# A minibinder against a bacterial rubrerythrin diiron-binding domain-containing protein

The target's sequence, which may be one domain of the protein: MDGKEVLYMLAEHEKVIGDFYRALSRCFPDRRQFWERIADEEYVHRDAVLSLLEPLENGAIRFTGRFNKTAITTSLNFVKARTAAAEAGTIQQAEAFATAASIEASLLERMGFDAFAGDADELQRVKDKLLRETRLHHTMIVTEKDRANMK

The starting binder, 67 residues long: DDRAEIKVLAEFLEVSIKVLSDYIREGIENGELTDENLDSALEFVEDAIRRIGRTIDKIIERIRRLQ

A model of the two together, with the target as the first chain:
Amino acid sequence: MDGKEVLYMLAEHEKVIGDFYRALSRCFPDRRQFWERIADEEYVHRDAVLSLLEPLENGAIRFTGRFNKTAITTSLNFVKARTAAAEAGTIQQAEAFATAASIEASLLERMGFDAFAGDADELQRVKDKLLRETRLHHTMIVTEKDRANMK
Amino acid sequence: DDRAEIKVLAEFLEVSIKVLSDYIREGIENGELTDENLDSALEFVEDAIRRIGRTIDKIIERIRRLQ
């Protein structure tokens, strides 16, 4: 795969995750705002990844050759399957939280964060944003799960 | 809660195994497991096996919590 293909796959991964959270907002209306907020932030992450196309094309950043295709493919297939379960109405709230926590933990294992290198401030800003916000999403999901369990 | 996590981990395990099996089958069928790319193919398989192993470990840990 070349660097452009990798960027598109990473962006698609963020979009697919956003679609899952959007489906959860529809399944669990009492937490609609919670899931919609996280979904919207994943779409922002997709756009942030896509913003690296121009610096990649002009040589300000480069593809390092480090890309875990098996991890991203596995995550894509898993998230799409869980989205289908949500849309079918067969996902329980505990499963939704477990799925979401698993997704964010997998992103924290640096799926693609090391794929690009270069001196461009844009690259560092995108990496920092994605890492910071993925940590926040994981914390938000675990915290909301714990609140749901404390009835 | 632990039961829900076990169910989700089992789904992830199933997907992980299918990704690995599809890679191997398609690589043979398409002639893509060649001498020139065997190192890359081995790396892919080893990484997939490590991920499957970690998922199994998490499942075992969660089942032990039910005791």
């Amino acid at each position: 795969m070349d660097g452009k293909e990798v960027l598109y796959m990473l962006a698609e991964h963020e979009k697919v995750i956003g679609d899952f959270y959007r489906a959860l907002s529809r399944c669990f209306p009492d937490r609609r705002q919670f899931w919609e907020r996280i979904a919207d932030e994943e779409y922002v992450h997709r756009d942030a990844v896509l913003s690296l196309l121009e610096p990649l094309e002009n040589g300000a950043i480069r593809f390092t050759g480090r890309f875990n295709k098996t991890a991203i493919t596995t995550s894509l297939n898993f998230v799409k399957a869980r989205t289908a379960a949500a849309e079918a109405g067969t996902i329980q709230q505990a499963e939704a939280f477990a799925t979401a926590a698993s997704i964010e933990a997998s992103l924290l294992e640096r799926m693609g964060f090391d794929a690009f290198a270069g001196d461009a401030d844009e690259l560092q800003r995108v990496k920092d944003k994605l890492l910071r916000e993925t940590r926040l999403h994981h914390t938000m999901i675990v915290t909301e799960k714990d609140r749901a369990n404390m009835k | 809660d632990d039961r829900a996590e076990i169910k989700v981990l089992a789904e992830f395990l199933e997907v992980s195994i299918k990704v690995l099996s599809d890679y191997i089958r398609e690589g043979i069928e398409n002639g893509e497991l060649t001498d020139e790319n065997l190192d890359s193919a081995l790396e892919f398989v080893e990484d997939a096996i490590r991920r499957i192993g970690r998922t199994i470990d998490k499942i075992i840990e969660r089942i032990r919590r039910l005791q």

The site is mostly helical. Binder helix 1 lies along target Thr73, Thr74, Asn77 and Phe78 and reaches Ala94, Glu95, Ala98, Thr99 and Lys145. This surface offers methyl groups and an aromatic ring among polar and charged side chains. Binder helix 2 meets target Asn68, Thr70 and Ala71, where a loop leads into a helix.

All structures and binding effects here are computed, not measured. Each variant is made from the best design so far, called the parent sequence, and compared with it.

## Helix 1 and the surface around target Phe78

The first variant puts threonine in place of Val15, a helix 1 residue resting on target Thr74, Asn77 and Phe78. With this swap, the predicted association with the target seems to deteriorate, so the parent sequence stays. Thr15 touches the same residues, so the contacts alone do not explain the loss. Threonine has roughly valine's shape, but its hydroxyl may be costlier to bury.

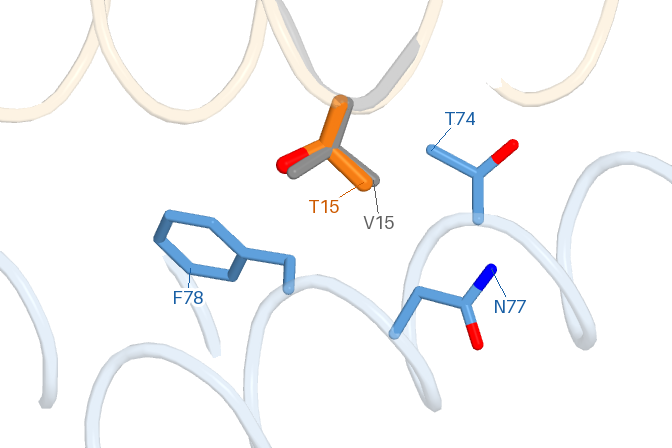
Threonine in place of binder Val15 beside target Thr74, Asn77 and Phe78, with the old side chain gray, the new one orange and target residues blue. Here and below, any dashes link polar atoms that lie close in one sampled model; the text follows the consensus of the predictions, so the two can differ.

Next comes serine in place of binder Val8, which nestles among target Phe78, Glu95, Ala98 and Thr99. Should this swap be made, recognition of the target is expected to deteriorate sharply, and it is dropped. The variant cannot be placed reliably on the target. Small, polar serine probably leaves a hydrophobic hollow unfilled.

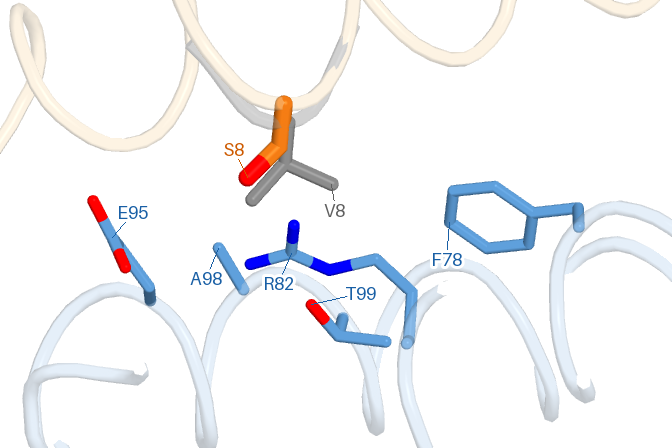
Serine in place of binder Val8, laid onto the earlier design's pose, with target Phe78, Glu95, Ala98 and Thr99.

Another variant has phenylalanine in place of binder Glu11, which leans on target Phe78. Introduced into the parent sequence, it produces a large loss in predicted binding and is not kept. No dependable bound arrangement emerges, so there are no new contacts to read. The rigid ring may simply be too bulky here.

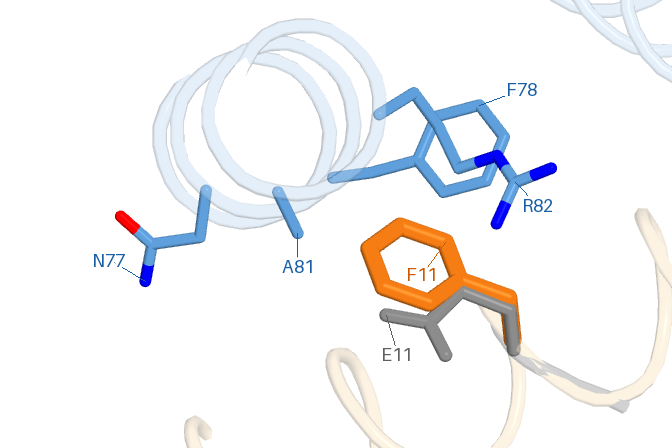
Phenylalanine in place of binder Glu11, laid onto the earlier design's pose, with target Asn77, Phe78, Ala81 and Arg82.

Near the start of helix 1, leucine goes in place of Ala4, which sits against target Ala94 and Glu95. In this variant, modelled recognition is far poorer than in the parent sequence, so alanine stays. The binder adopts a different pose, with Leu4 on target Gln92. That suggests the original fit has room for only a small side chain.

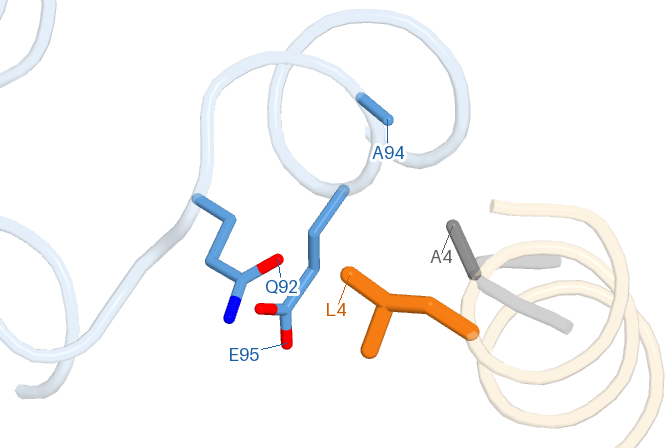
Leucine in place of binder Ala4, with target Gln92, Ala94 and Glu95.

A double swap on helix 1 puts tyrosine in place of Phe12 and leucine in place of Asp22. Phe12 lies against target Thr74 and Phe78, while Asp22 has no lasting partner on the target. Computed binding by this variant trails far behind that of the parent sequence, and the pair is discarded. In an altered pose, Tyr12 touches target Phe78 and Ser102 and hydrogen-bonds to the Ser102 backbone, while Leu22 meets target Thr70. Either swap could be behind the rearrangement.

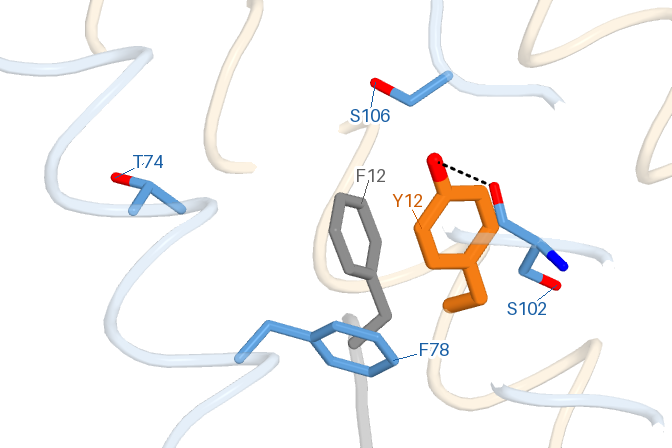
Tyrosine in place of binder Phe12, with target Thr74, Phe78, Ser102 and Ser106.

Tyrosine in place of Phe12 is now paired with threonine in place of Val15. Both original binder residues touch target Thr74 and Phe78, and Val15 also reaches Asn77. Applied to the parent sequence, the pair favors predicted binding, and both swaps are carried forward.

Tyr12 and Thr15 keep their predecessors' partners. Elsewhere, binder Glu43 gains a salt bridge to target Arg66, binder Phe44 settles against target Asn68, and binder Arg51 nears the like-charged target Arg110. Since Thr15 alone is unfavorable, Tyr12 appears to help in its company, though the variant with Leu22 shows that tyrosine is no guarantee. A subtle adjustment of the whole interface may be responsible.

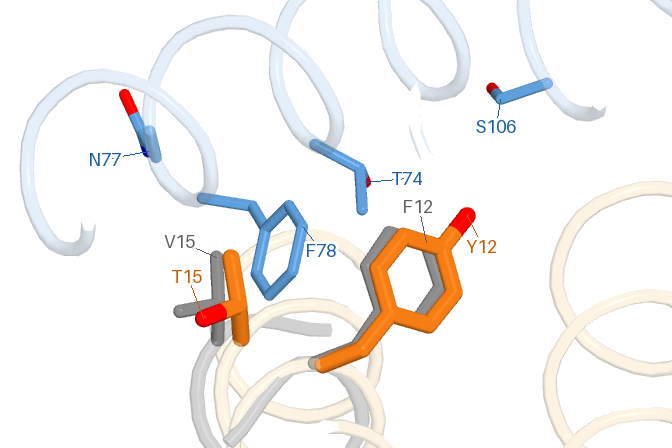
Tyrosine in place of binder Phe12 and threonine in place of Val15, with target Thr74, Asn77, Phe78 and Ser106.

## Both helices, from target Thr70 to the charged rim

The next variant has asparagine in place of Tyr23 on helix 1 and glutamine in place of Arg51 on helix 2. Tyr23 rests on target Thr70, while Arg51 hydrogen-bonds to that threonine, touches target Ala71 and lies near Arg110. With these swaps, the modelled association seems to deteriorate, and neither is kept.

Asn23 hydrogen-bonds to target Thr70, but Gln51 only grazes the target. Binder Phe44 moves from target Phe67 and Asn68 to Thr70, and the salt bridge to target Arg66 gives way to one between binder Lys58 and target Glu109. The shorter side chains may cover this patch less well, though their effects cannot be separated.

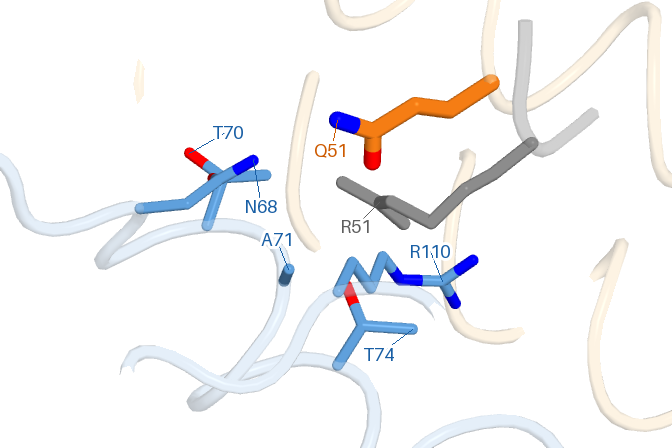
Glutamine in place of binder Arg51, with target Asn68, Thr70, Ala71 and Arg110.

On helix 1, arginine goes in place of Lys7 and alanine in place of Thr15. Lys7 forms a salt bridge with target Glu95, and Thr15 contacts target Thr74, Asn77 and Phe78. Should both swaps be made, recognition is predicted to deteriorate greatly, so the parent sequence stands. Arg7 still touches target Glu95 but makes no salt bridge, and Ala15 no longer reaches target Thr74. Binder Val19 and Tyr23 also leave target Thr70 as helix 2 gains contacts there. Either swap could be loosening helix 1.

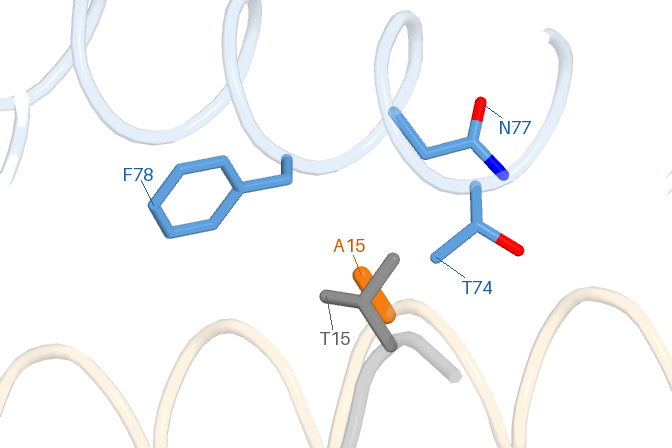
Alanine in place of binder Thr15, with target Thr74, Asn77 and Phe78.

A single swap on helix 2 puts glutamine in place of Arg54, the salt-bridge partner of target Glu109. Introduced into the parent sequence, it produces a loss in computed binding, so arginine stays. Gln54 hardly reaches that glutamate. Being shorter and neutral, it probably cannot make up for the lost charge pair.

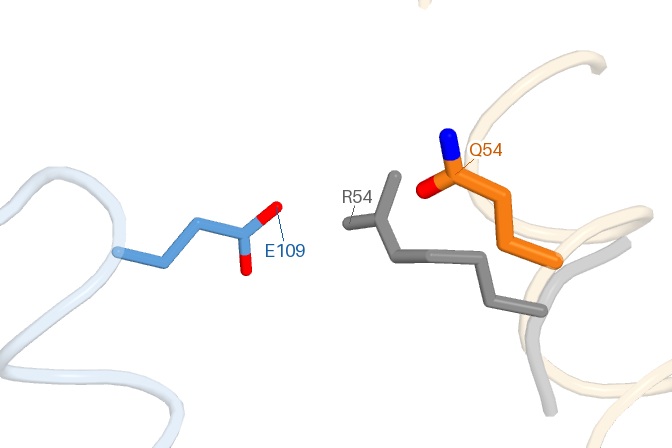
Glutamine in place of binder Arg54, with target Glu109.

Next are arginine in place of binder Tyr12 and threonine in place of binder Val19. Tyr12 lies on target Thr74 and Phe78, and Val19 on target Thr70, Thr73 and Thr74. In this variant, predicted recognition is much poorer than in the parent sequence, and both swaps are dropped.

Arg12 keeps target Phe78 and hydrogen-bonds to Ser102, but loses Thr74. Thr19 hydrogen-bonds to target Asn77 but loses Thr70, and binder Glu43 and Phe44 let go of target Arg66, Phe67 and Asn68. The new hydrogen bonds apparently do not repay the lost packing.

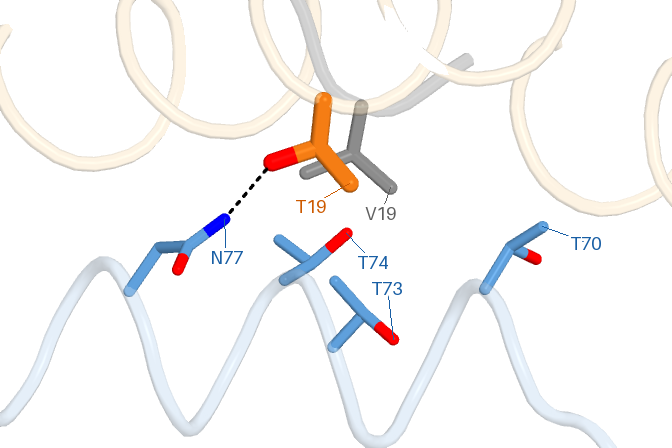
Threonine in place of binder Val19, with target Thr70, Thr73, Thr74 and Asn77.

## Helix 2 and the loop at target Asn68

Here isoleucine goes in place of binder Asp47, which hydrogen-bonds to target Asn68 and forms a salt bridge with target Arg110. Modelled binding by this variant falls far short of the parent sequence's, so aspartate stays. Ile47 lies against target Glu109 instead, while binder Tyr23 loses target Thr70 and binder Phe44 loses target Phe67. The likely problem is that a hydrocarbon side chain can supply neither polar interaction.

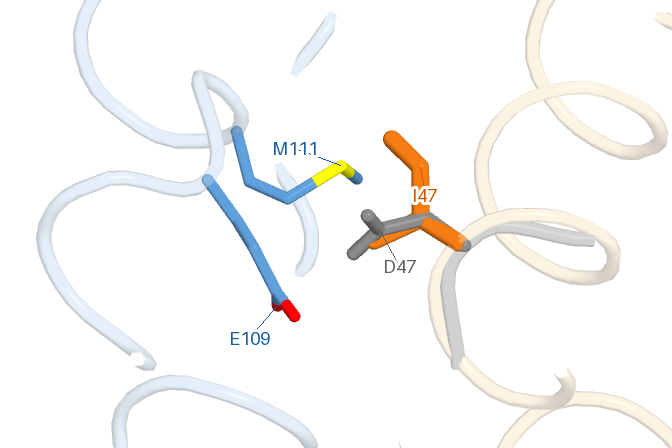
Isoleucine in place of binder Asp47, with the old binder laid onto the new pose, beside target Glu109 and Met111.

Another variant combines aspartate in place of binder Glu11 with valine in place of binder Arg51. Glu11 now forms a salt bridge with target Arg82, and Arg51 engages target Thr70 and Ala71 near Arg110. Applied to the parent sequence, the pair is predicted to be about neutral for binding and is not adopted.

Asp11 keeps the salt bridge but sits near the like-charged target Glu95, which binder Ala4 and Val8 stop touching. Val51 rests on target Thr70 and Ala71, with neither the hydrogen bond nor the nearby like charge. Gains and losses may cancel.

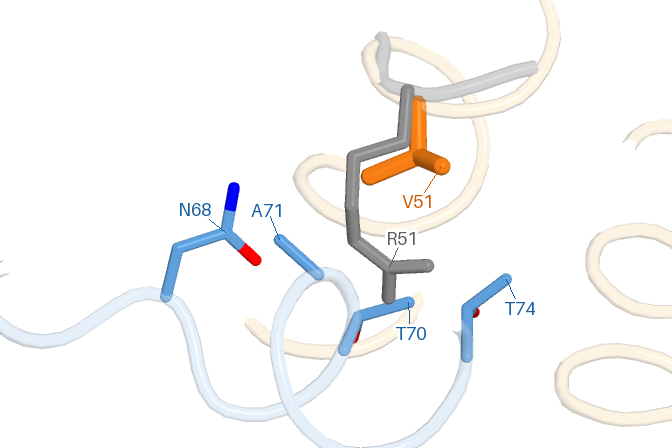
Valine in place of binder Arg51, with the old binder laid onto the new pose, beside target Asn68, Thr70, Ala71 and Thr74.

Glutamate in place of binder Asp1 comes together with tyrosine in place of binder Phe44. Asp1, at the chain's tip, just brushes target Ala94, while Phe44 lies against target Phe67 and Asn68. With these swaps, the computed association seems to deteriorate, and the parent sequence remains. Glu1 is equally peripheral, and Tyr44 keeps the ring's partners while adding a hydrogen bond to the target Phe67 backbone. These contacts do not explain the loss.

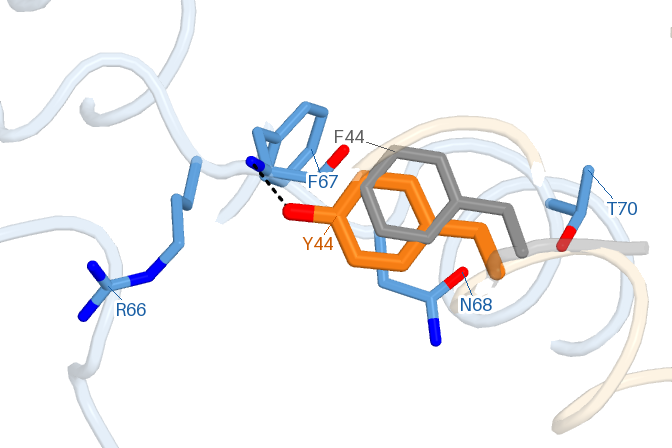
Tyrosine in place of binder Phe44, with target Arg66, Phe67, Asn68 and Thr70.

Then glutamate goes in place of binder Phe44, the ring against target Phe67 and Asn68. Should this swap be made, recognition is expected to improve, and the variant becomes the parent sequence. Glu44 lies against target Asn68 and Thr70, hydrogen-bonding to the backbone of Lys69 and Thr70 and to the Thr70 side chain. The first turn of a helix exposes backbone NH groups, so the carboxylate plausibly caps this target helix. That appears to outweigh losing the salt bridge between binder Glu43 and target Arg66.

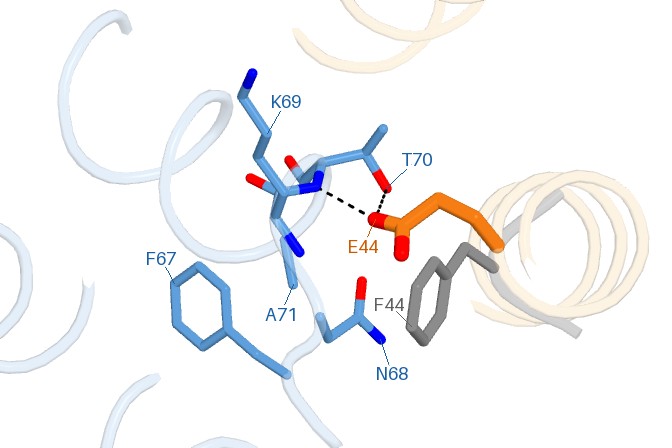
Glutamate in place of binder Phe44, with target Phe67, Asn68, Lys69, Thr70 and Ala71.

## The helix 1 face and the flanking polar contacts

The next variant has asparagine in place of binder Val8 and tyrosine in place of binder Val19. Val8 touches target Phe78, Glu95 and Ala98, and Val19 touches target Thr70, Thr73 and Thr74. Introduced into the parent sequence, the pair produces a large loss in modelled binding and is discarded.

Asn8 hydrogen-bonds to target Thr99 and Ser102 but leaves Phe78. Tyr19 loses target Thr74, and binder Glu44 loses its bond to target Lys69. A polar residue at position 8 may be harmful, as serine suggests, but tyrosine's bulk could also contribute.

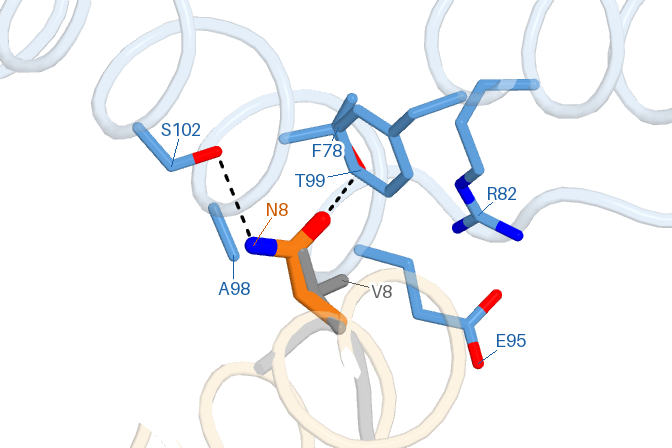
Asparagine in place of binder Val8, with target Phe78, Glu95, Ala98, Thr99 and Ser102.

Asparagine in place of binder Glu5 is paired with phenylalanine in place of binder Glu44. Glu5 forms a salt bridge with target Lys145, and Glu44 hydrogen-bonds to target Lys69 and Thr70. In this variant, computed recognition is far poorer than in the parent sequence, so both glutamates stay. The binder shifts, with Asn5 only skimming target Ala98 and Phe44 scarcely meeting target Lys69 and Thr70. Undoing the proposed cap probably accounts for part of the loss, and Asn5 may add to it.

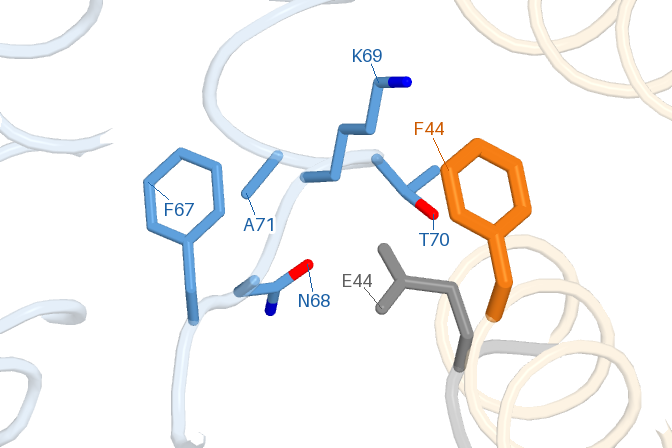
Phenylalanine in place of binder Glu44, with target Phe67, Asn68, Lys69, Thr70 and Ala71.

Alanine goes in place of binder Glu11, the salt-bridge partner of target Arg82. Predicted binding by this variant resembles that of the parent sequence, which is retained. Ala11 makes only glancing contact with target Phe78 and Arg82, and the bridge from binder Glu5 to target Lys145 also disappears. Neither salt bridge seems essential, which fits bulk being phenylalanine's problem at position 11.

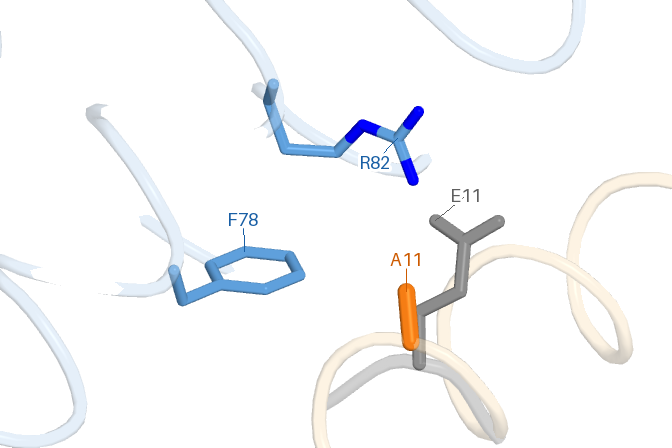
Alanine in place of binder Glu11, with target Phe78 and Arg82.

## The whole interface

The best design carries tyrosine in place of Phe12, threonine in place of Val15 and glutamate in place of Phe44. Its predicted binding is far better than the starting binder's, and its interface is modelled with confidence.

Its sequence: DDRAEIKVLAEYLETSIKVLSDYIREGIENGELTDENLDSALEEVEDAIRRIGRTIDKIIERIRRLQ

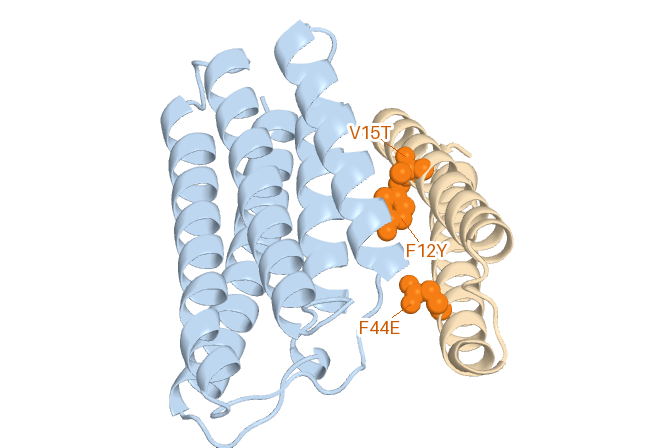
The final complex, with the target pale blue, the binder pale orange and side chains that differ from the start as orange spheres.

On binder helix 1, the predictions favor a close-fitting face: small Ala4 against target Ala94 and Glu95, nonpolar Val8 beside target Phe78, and compact Val19 among the target's threonines. Aromatic Tyr12 and Thr15 are favored together over target Thr74 and Phe78, although threonine alone is not. Binder position 11 tolerates alanine but not phenylalanine.

On helix 2, they favor polar partners: Glu44 at the start of the target helix bearing Lys69 and Thr70, and positively charged Arg54 opposite target Glu109. Binder Asp47 is strongly preferred to isoleucine, although it is not among the final model's steady contacts.

The predictions argue against bulk at binder positions 4 and 11, polar side chains at position 8, and trading helix 1 packing for hydrogen bonds. Several variants gain a hydrogen bond and still fare worse, so a new bond is best judged alongside the contacts it displaces.